Mutating a minibinder against a Nibrella DUF4369 domain-containing protein

Target sequence: MRRYFQTYLLTAGFALLTSAVSAQHTYQLRSTIQGLNQAKIFLRKQDNNNARVLTVDTTRAQNGTFSFRRAIPEIDFYTVSVEGVPGQTSFIWDHDVVLTGDTKDLRTAEVAGSPLTDEWKKFQTEVDLPYRDQLMTLYNARQQSPANTAVAERVANEEKRLKQEQMQKVQQYIRTNRTSLLSLFLLNSHWTAFSKADAKALYDQLDPTFRTHSVAKRLERQLW

Starting binder sequence: MKKEEKIKKLKKLLEKVEKIIDDDDEFKKKVLKKMLKILEKPDLTKEDFKEVFDIFEDYIDGLGIDYAIAQEIEEALFELESA

Backbone model:
């Protein structure tokens, strides 16, 4: 009786573990970069356990083209950089993707075929970038009157207001997109700009299936 | 925040970024150390802060640097250049 019961429990536990492993993703990145001949290409990823950025693969371009194909354990951010070329291109590797760019600056490269990368770029364009541009305008105006303490005080007050507005939009996005993996990533990248209590509340409302993601585990270690 | 306090905070943020950089990324480590060296100059100019900003934008900002940290670095540099 006990031998039979224990045998079934061990078998069930093993099957559950094998099912979790089979959920890995295999994706391809293909790339054409204008002005590139032969160059060493780095594929990099942050290790969410220790926050370090690691080179996880390398290749060499031929005739301005290269590719990567990898089994990845979970959907996350990756970066492509080229030895000796300014800039880098970050993307969320959630599908097969095509990267097109120019050796003048890899920050202008486009990544096609990734819905989460498209969502992330849209967020940057609509939320983060406009506030950065407004802050730049504000600081340039301060430069025209550098010794004026009244101008400096008005600039500081307006900076605070703009940052508060930006952070409210970040939090509202996360609250309204609780089933998007991007909301987990945005919480991870932005939470230090708002309170730990607010970050915990946003984390608690996210889709519970995200809690096995290494970014979620990193957030749990930082918040609790 | 006073100018000296902003420079000290900026250096602390850049030192945090330095600890994130892959040990094998000799180029990023070199240019980040250059940024910190510029910020150690006794009489920092607008041109010095612009140089630090350009290096950050061109070579440092990206994966592994939380958005809020990158924004604080850029804001500090914008404010210091504009002062």
């Amino acid at each position: 009786m006990r031998r039979y019961f224990q045998t079934y429990l061990l078998t069930a536990g093993f099957a559950l573990l094998t099912s979790a492993v089979s959920a890995q993703h295999t994706y391809q990145l293909r790339s054409t970069i204008q002005g590139l001949n032969q160059a060493k290409i780095f594929l990099r990823k942050q290790d969410n356990n220790n926050a370090r950025v690691l080179t996880v693969d390398t290749t060499r371009a031929q005739n301005g083209t290269f590719s990567f194909r990898r089994a990845i354990p979970e959907i996350d951010f990756y970066t492509v950089s080229v030895e000796g070329v300014p800039g880098q291109t970050s993307f969320i590797w959630d599908h097969d993707v095509v990267l097109t760019g120019d050796t003048k600056d890899l920050r202008t490269a486009e990544v096609a075929g990734s819905p989460l990368t498209d969502e992330w770029k849209k967020f940057q364009t609509e939320v983060d970038l406009p506030y950065r541009d407004q802050l730049m305008t504000l600081y340039n105006a301060r430069q025209q009157s550098p010794a004026n303490t009244a101008v400096a005080e008005r600039v500081a007050n307006e900076e605070k207001r703009l940052k508060q507005e930006q952070m409210q939009k970040v939090q509202q996005y996360i609250r309204t997109n609780r089933t998007s993996l991007l909301s987990l990533f945005l919480l991870n990248s932005h939470w230090t700009a708002f309170s730990k209590a607010d970050a915990k509340a946003l984390y608690d409302q996210l889709d519970p299936t995200f809690r096995t993601h290494s970014v979620a585990k990193r957030l749990e270690r930082q918040l609790w | 925040m006073k100018k000296e306090e902003k420079i000290k905070k900026l250096k602390k943020l850049l030192e945090k970024v330095e600890k994130i950089i892959d040990d094998d990324d000799e180029f990023k480590k070199k240019v980040l150390k250059k940024m910190l060296k510029i910020l150690e100059k006794p009489d920092l100019t607008k041109e010095d802060f612009k140089e630090v900003f350009d290096i950050f934008e061109d070579y440092i900002d990206g994966l592994g640097i939380d958005y809020a940290i990158a924004q604080e670095i850029e804001e500090a540099l914008f404010e210091l250049e504009s002062a």

The target was a DUF4369 domain-containing protein from Nibrella, or possibly one domain of it, and the binder was a helical protein of 83 residues. The loop after the binder's first helix lay along target strand residues Arg52 to Thr55, near Arg44. Its third helix met the target's Pro86 to Gln88 loop and Arg107, while its fourth crossed a helical target surface bearing Arg132, Met136, Tyr139 and Glu159. Nothing was assayed: all structures and effects on binding were a model's predictions.

The starting sequence served as the first working design. Changing aspartate 58 to phenylalanine and aspartate 61 to glutamine left predicted binding about the same. Binder residue 58 traded its salt bridge with target Arg107 for packing against that arginine and Pro86. Both mutated positions kept their backbone hydrogen bonds to the target loop, bonds that need no particular side chain. The mutations were not kept.

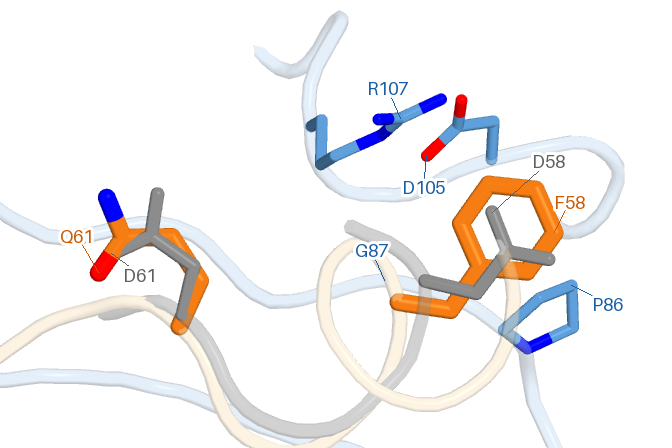
Aspartate 58 to phenylalanine and aspartate 61 to glutamine, with old side chains gray, new ones orange, and target Pro86, Gly87, Asp105 and Arg107 blue. These views use one predicted model apiece and draw its polar contacts as dashes; the text goes by what most predictions agree on, which may be fewer bonds.

A mutant combining aspartate 22 to lysine with glutamine 71 to tyrosine was predicted to bind far worse. It could not be placed reliably on the target. Binder Asp22 had hydrogen-bonded to target Val53 and Thr55, and binder Gln71 to target Gln166, so disturbing either site may have been responsible.

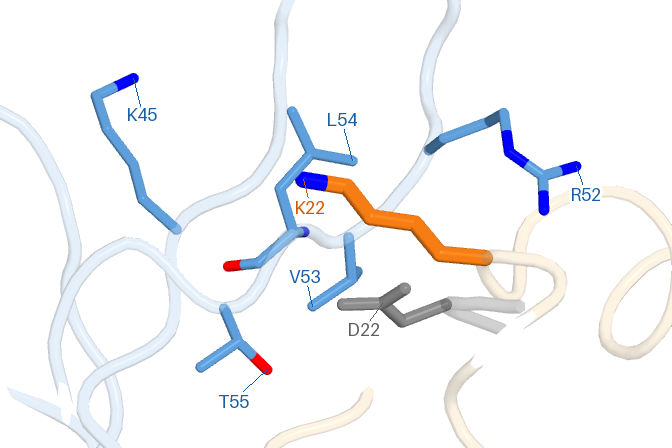
Aspartate 22 to lysine, laid onto the earlier pose beside target Arg52 to Thr55.

With isoleucine 20 to lysine and leucine 63 to alanine, the modelled interaction got weaker. The lysine kept the backbone bond to target Val53 but brought a positive charge near target Arg218. The alanine reached only Phe77 on the target, where leucine had also touched Lys45 and Thr79. Repulsion and lost packing were both plausible causes.

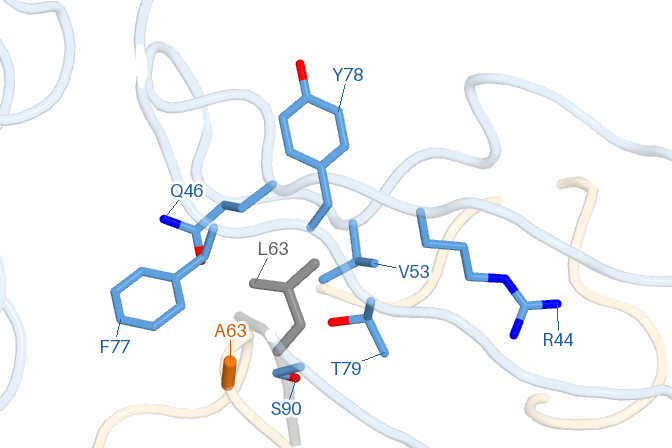
Leucine 63 to alanine, with target Gln46, Phe77 and Thr79.

Alanine 83 to leucine made little difference by the score and was not adopted. This terminal alanine had only grazed target Arg142 and Pro146, and leucine found no lasting partner for its extra hydrophobic surface.

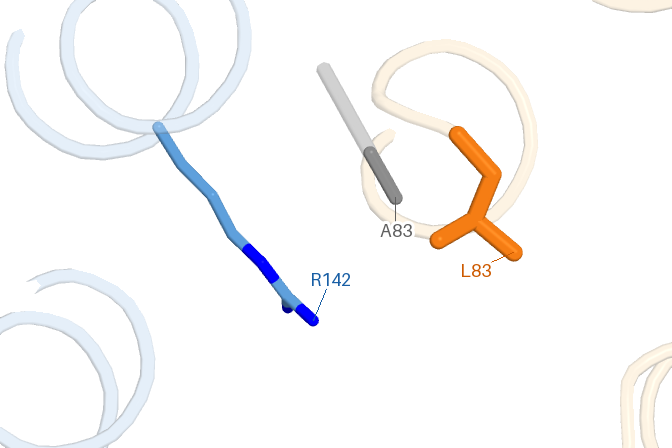
Alanine 83 to leucine, near target Arg142.

Leucine 63 to tryptophan, together with serine 82 to valine, was predicted to diminish binding greatly. No trustworthy arrangement of the complex emerged. Tryptophan may have been too bulky for the space by target Phe77 and Thr79, or branched valine may have fitted poorly where serine had rested against target Tyr139 and Gln143.

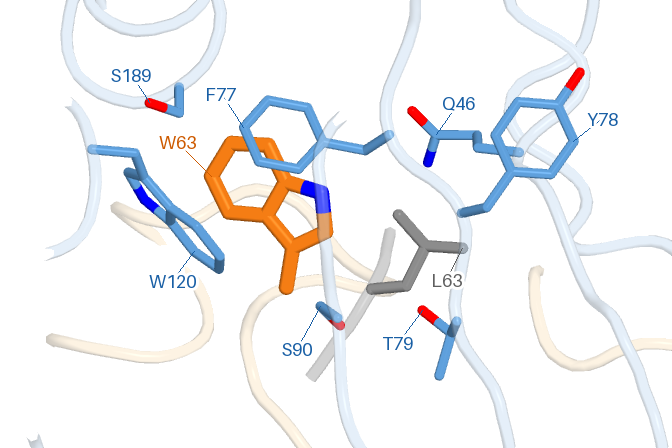
Leucine 63 to tryptophan, among target Phe77, Thr79, Ser90 and Trp120.

The mutant with tyrosine 67 to leucine was predicted to bind about as well as the working design, which stayed in place. The tyrosine had lain against target Asp128, Ser189 and His190 and hydrogen-bonded to Gln166, whereas leucine made only glancing contact. The binder shifted and formed contacts elsewhere, including a salt bridge from its Glu57 to target Arg107, which may have compensated.

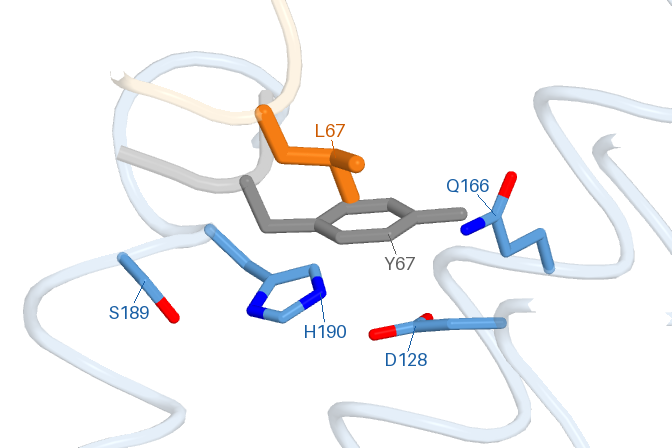
Tyrosine 67 to leucine, with target Asp128, Gln166, Ser189 and His190.

Glutamate 57 to methionine, together with glutamate 79 to lysine, was predicted to boost binding. Binder Glu79 had sat near another negative charge, target Glu159; lysine turned that pairing into a salt bridge and still leaned on target Tyr139. Binder residue 57 lost its salt bridge to target Arg132 but kept its backbone bond to Arg107. The charge reversal offered the simplest explanation, although it was never tested alone. This mutant became the working design.

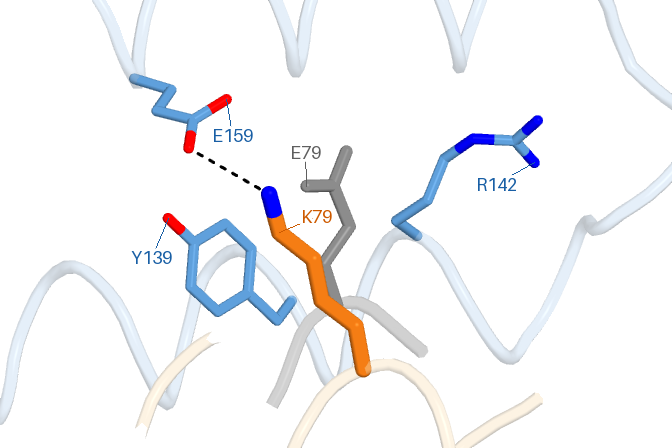
Glutamate 79 to lysine, with target Tyr139, Arg142 and Glu159.

After lysine 79 to arginine, the modelled interaction was essentially unchanged. Arginine preserved the salt bridge to target Glu159 and added a hydrogen bond to target Tyr139, suggesting that positive charge mattered more than which side chain supplied it. Lysine was retained.

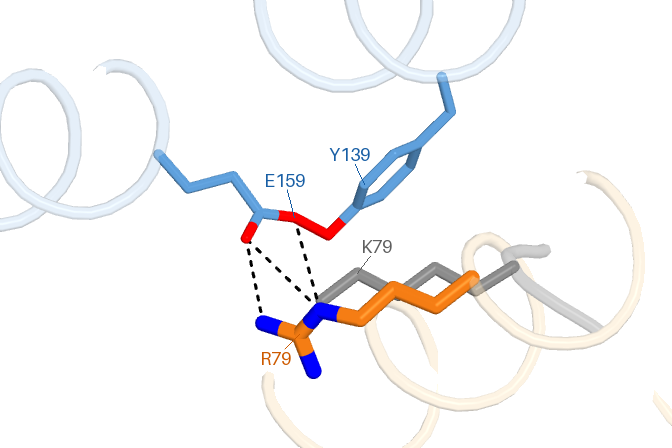
Lysine 79 to arginine, beside target Tyr139 and Glu159.

Aspartate 22 to tyrosine with aspartate 58 to tryptophan was inferior by the score. The tyrosine touched target Arg44 and Val53 but lacked aspartate's hydrogen bonds to the backbone of target Val53 and Thr55. The tryptophan made much the same contacts as the phenylalanine tolerated earlier, making binder position 22 the likelier source of the loss.

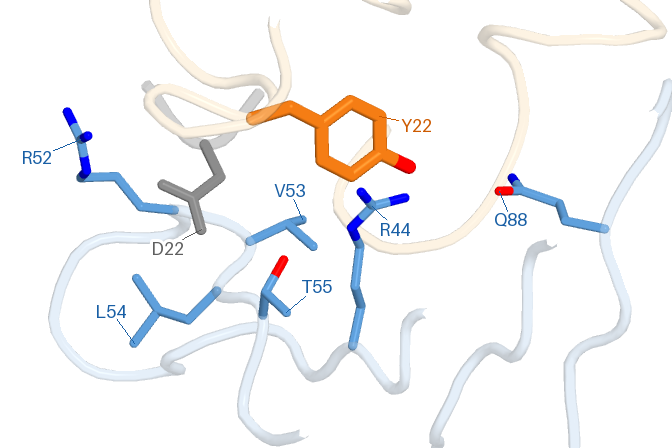
Aspartate 22 to tyrosine, with target Arg44, Val53 and Thr55.

When lysine 46 to leucine was paired with phenylalanine 78 to leucine, the modelled interaction got much weaker, and the binder's placement became uncertain. Binder Phe78 had covered target Met136, Tyr139 and Asn140, a patch that a shorter, branched side chain might fill poorly. Binder Lys46 had no regular partner on the target, but its replacement could have affected the binder's own fold.

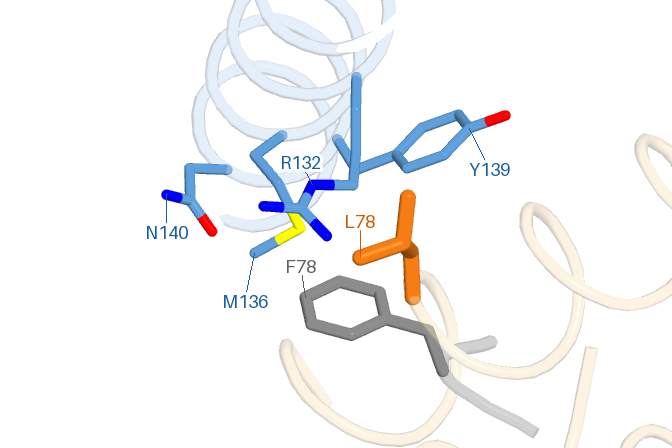
Phenylalanine 78 to leucine, with target Arg132, Met136, Tyr139 and Asn140.

A mutant carrying aspartate 23 to glutamate and aspartate 25 to lysine was far inferior by the score, with no dependable bound structure. Binder Asp23 had formed a salt bridge with target Arg52, and binder Asp25 another with target Arg44. Lengthening one acid and reversing the other's charge probably spoiled the loop's match to this basic surface.

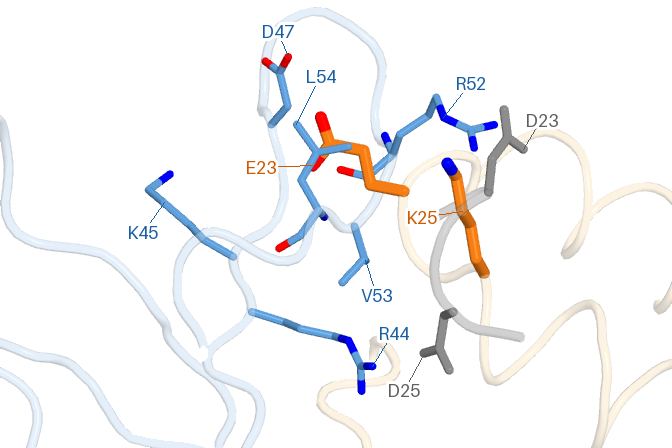
Aspartate 23 to glutamate and aspartate 25 to lysine, laid onto the earlier pose near target Arg44 and Arg52.

Tyrosine 59 to tryptophan was predicted to diminish binding. The tyrosine had rested on target Pro86 and made a backbone hydrogen bond to Gln88; tryptophan sustained neither contact. The binder moved, and its Asp22 lost the backbone bond to target Val53. The larger ring apparently could not sit where tyrosine had.

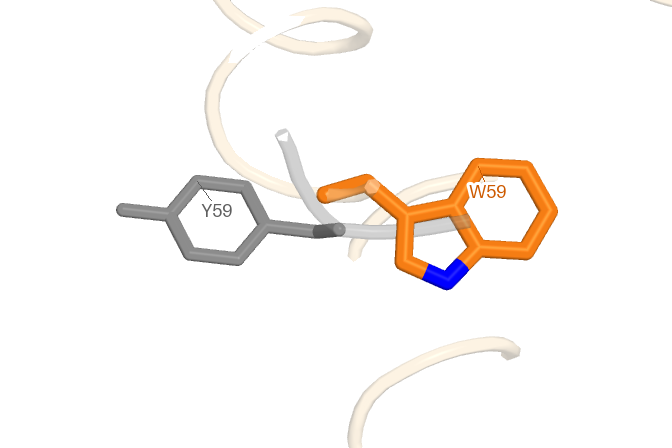
Tyrosine 59 to tryptophan, with the old binder laid onto the new pose.

Changing aspartate 25 to glutamate and glutamate 74 to leucine gave a mutant predicted to bind worse. Its pose shifted, and both positions lost salt bridges. Binder Glu25 no longer engaged target Arg44 despite keeping the negative charge, while binder Leu74 touched target Arg132 with no charge to offer. Either loss could have contributed.

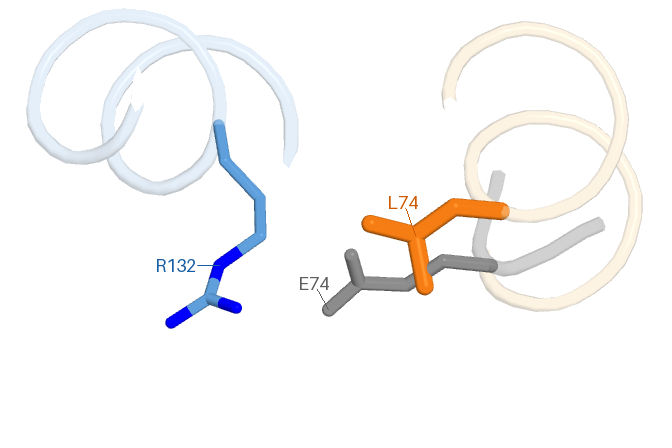
Glutamate 74 to leucine, beside target Arg132.

With isoleucine 20 to leucine and aspartate 58 to threonine, the modelled interaction got much stronger. The leucine kept the backbone bond to target Val53 but moved its packing from that valine to Ala51 and Arg52. The threonine held on to target Pro86 and Gly87 while giving up the salt bridge to Arg107. Leucine branches farther from the backbone than isoleucine and may have suited the strand better, but neither mutation was isolated, and other contacts changed too. Both entered the working design.

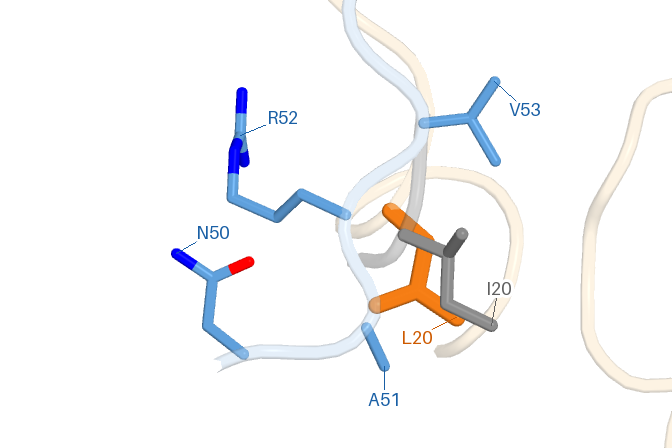
Isoleucine 20 to leucine, along target Asn50, Ala51, Arg52 and Val53.

Aspartate 22 to glutamate with methionine 57 to threonine was far inferior by the score. Although only one methylene longer, glutamate lost the hydrogen bonds to target Val53 and Thr55. The binder shifted, and its Leu20 left target Ala51 and Arg52. Binder residue 57 kept its backbone bond to target Arg107, so the contacts pointed more toward the glutamate.

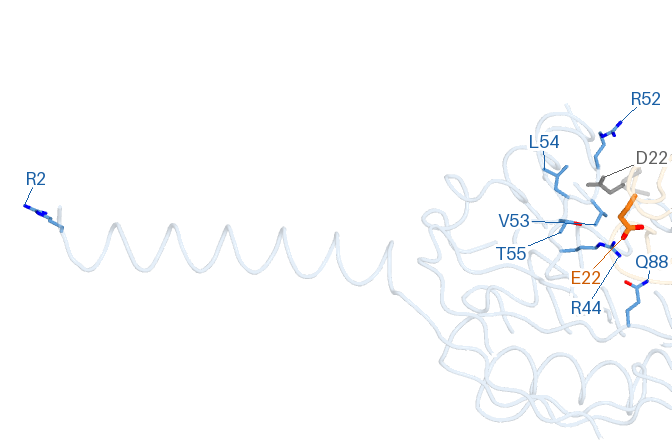
Aspartate 22 to glutamate, with target Arg44 and Arg52 to Thr55.

The mutant bearing isoleucine 60 to arginine and isoleucine 65 to leucine was predicted to bind far worse. The isoleucines had only brushed the target, and their replacements made no persistent contact, so local contacts did not explain the result. Binder Leu20 again lost its packing against target Ala51 and Arg52, perhaps through a rearrangement within the binder.

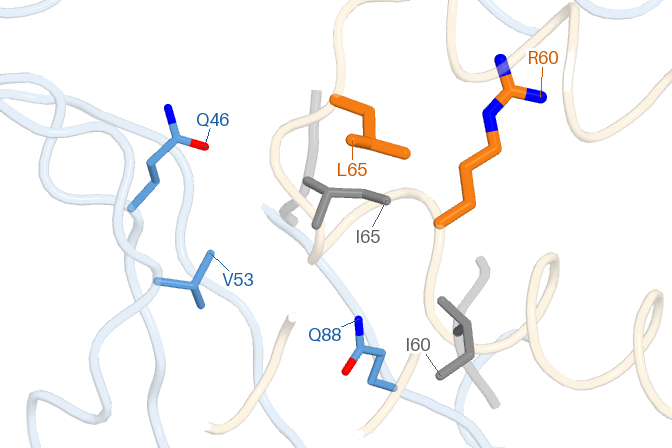
Isoleucine 60 to arginine and isoleucine 65 to leucine, near target Gln46, Val53 and Gln88.

Phenylalanine 78 to methionine was superior by the score. Both side chains lay against target Met136 and Tyr139, so no new contact accounted for the gain. Flexible, unbranched methionine may have moulded to this patch better than a rigid ring or the branched leucine tried earlier. The mutation was carried into the working design.

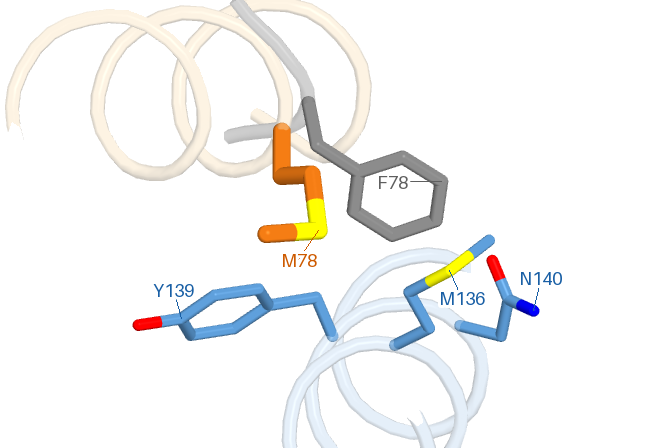
Phenylalanine 78 to methionine, with target Met136, Tyr139 and Asn140.

Phenylalanine 49 to lysine was predicted to diminish binding sharply. Neither residue consistently touched the target, yet hydrogen bonds from binder Tyr59 to target Gln88 and from binder Asp66 to target Gln46 disappeared. Putting a charge in place of a hydrophobic ring may have disturbed the helical packing that positioned those residues.

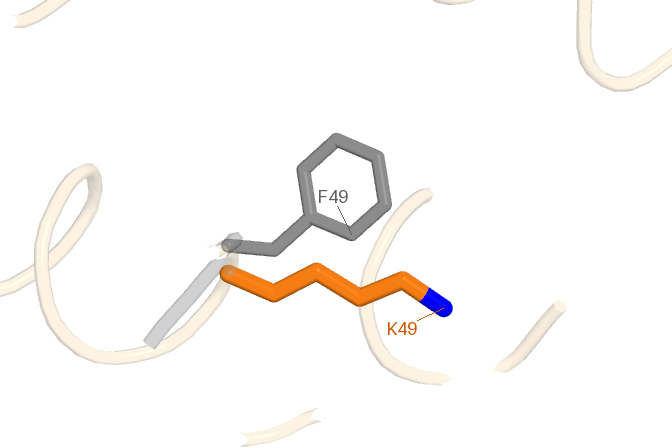
Phenylalanine 49 to lysine in the binder.

The best design overall carried isoleucine 20 to leucine, glutamate 57 to methionine, aspartate 58 to threonine, phenylalanine 78 to methionine and glutamate 79 to lysine. It was predicted to bind far better than the starting design, and its interface was modelled with confidence.

Final binder sequence: MKKEEKIKKLKKLLEKVEKLIDDDDEFKKKVLKKMLKILEKPDLTKEDFKEVFDIFMTYIDGLGIDYAIAQEIEEALMKLESA

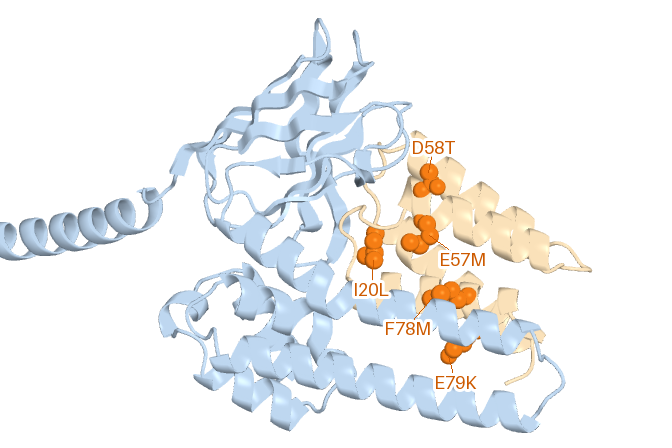
The whole final complex, with the target pale blue, the binder pale orange and side chains that differ from the start as orange spheres.

Along the target's strand, the predictions favored binder Leu20 against target Ala51 and Arg52, followed by short acidic side chains: binder Asp22 for hydrogen bonds to the strand, and binder Asp23 and Asp25 for salt bridges to target Arg52 and Arg44. Every mutant that replaced one of these aspartates fared worse, even with glutamate, although each carried two mutations. At the target's Pro86 to Gln88 loop, the favored design relied largely on backbone bonds from binder positions 58, 59 and 61. Binder position 58 did not need a charge, with threonine succeeding alongside Leu20, while tyrosine was preferred to tryptophan at 59. Leucine remained the best-supported choice at binder position 63.

On the binder's fourth helix, the predictions favored flexible, hydrophobic Met78 against target Met136 and Tyr139. Paired mutations also supported an acid at binder position 74 facing target Arg132 and a base at 79 facing target Glu159. Binder positions 67 and 83 tolerated leucine without benefit. The modelling argued against lengthening the loop aspartates, introducing like charges across the interface, and placing charges at hydrophobic binder positions such as Phe49 and possibly Ile60, even where they had little or no contact with the target.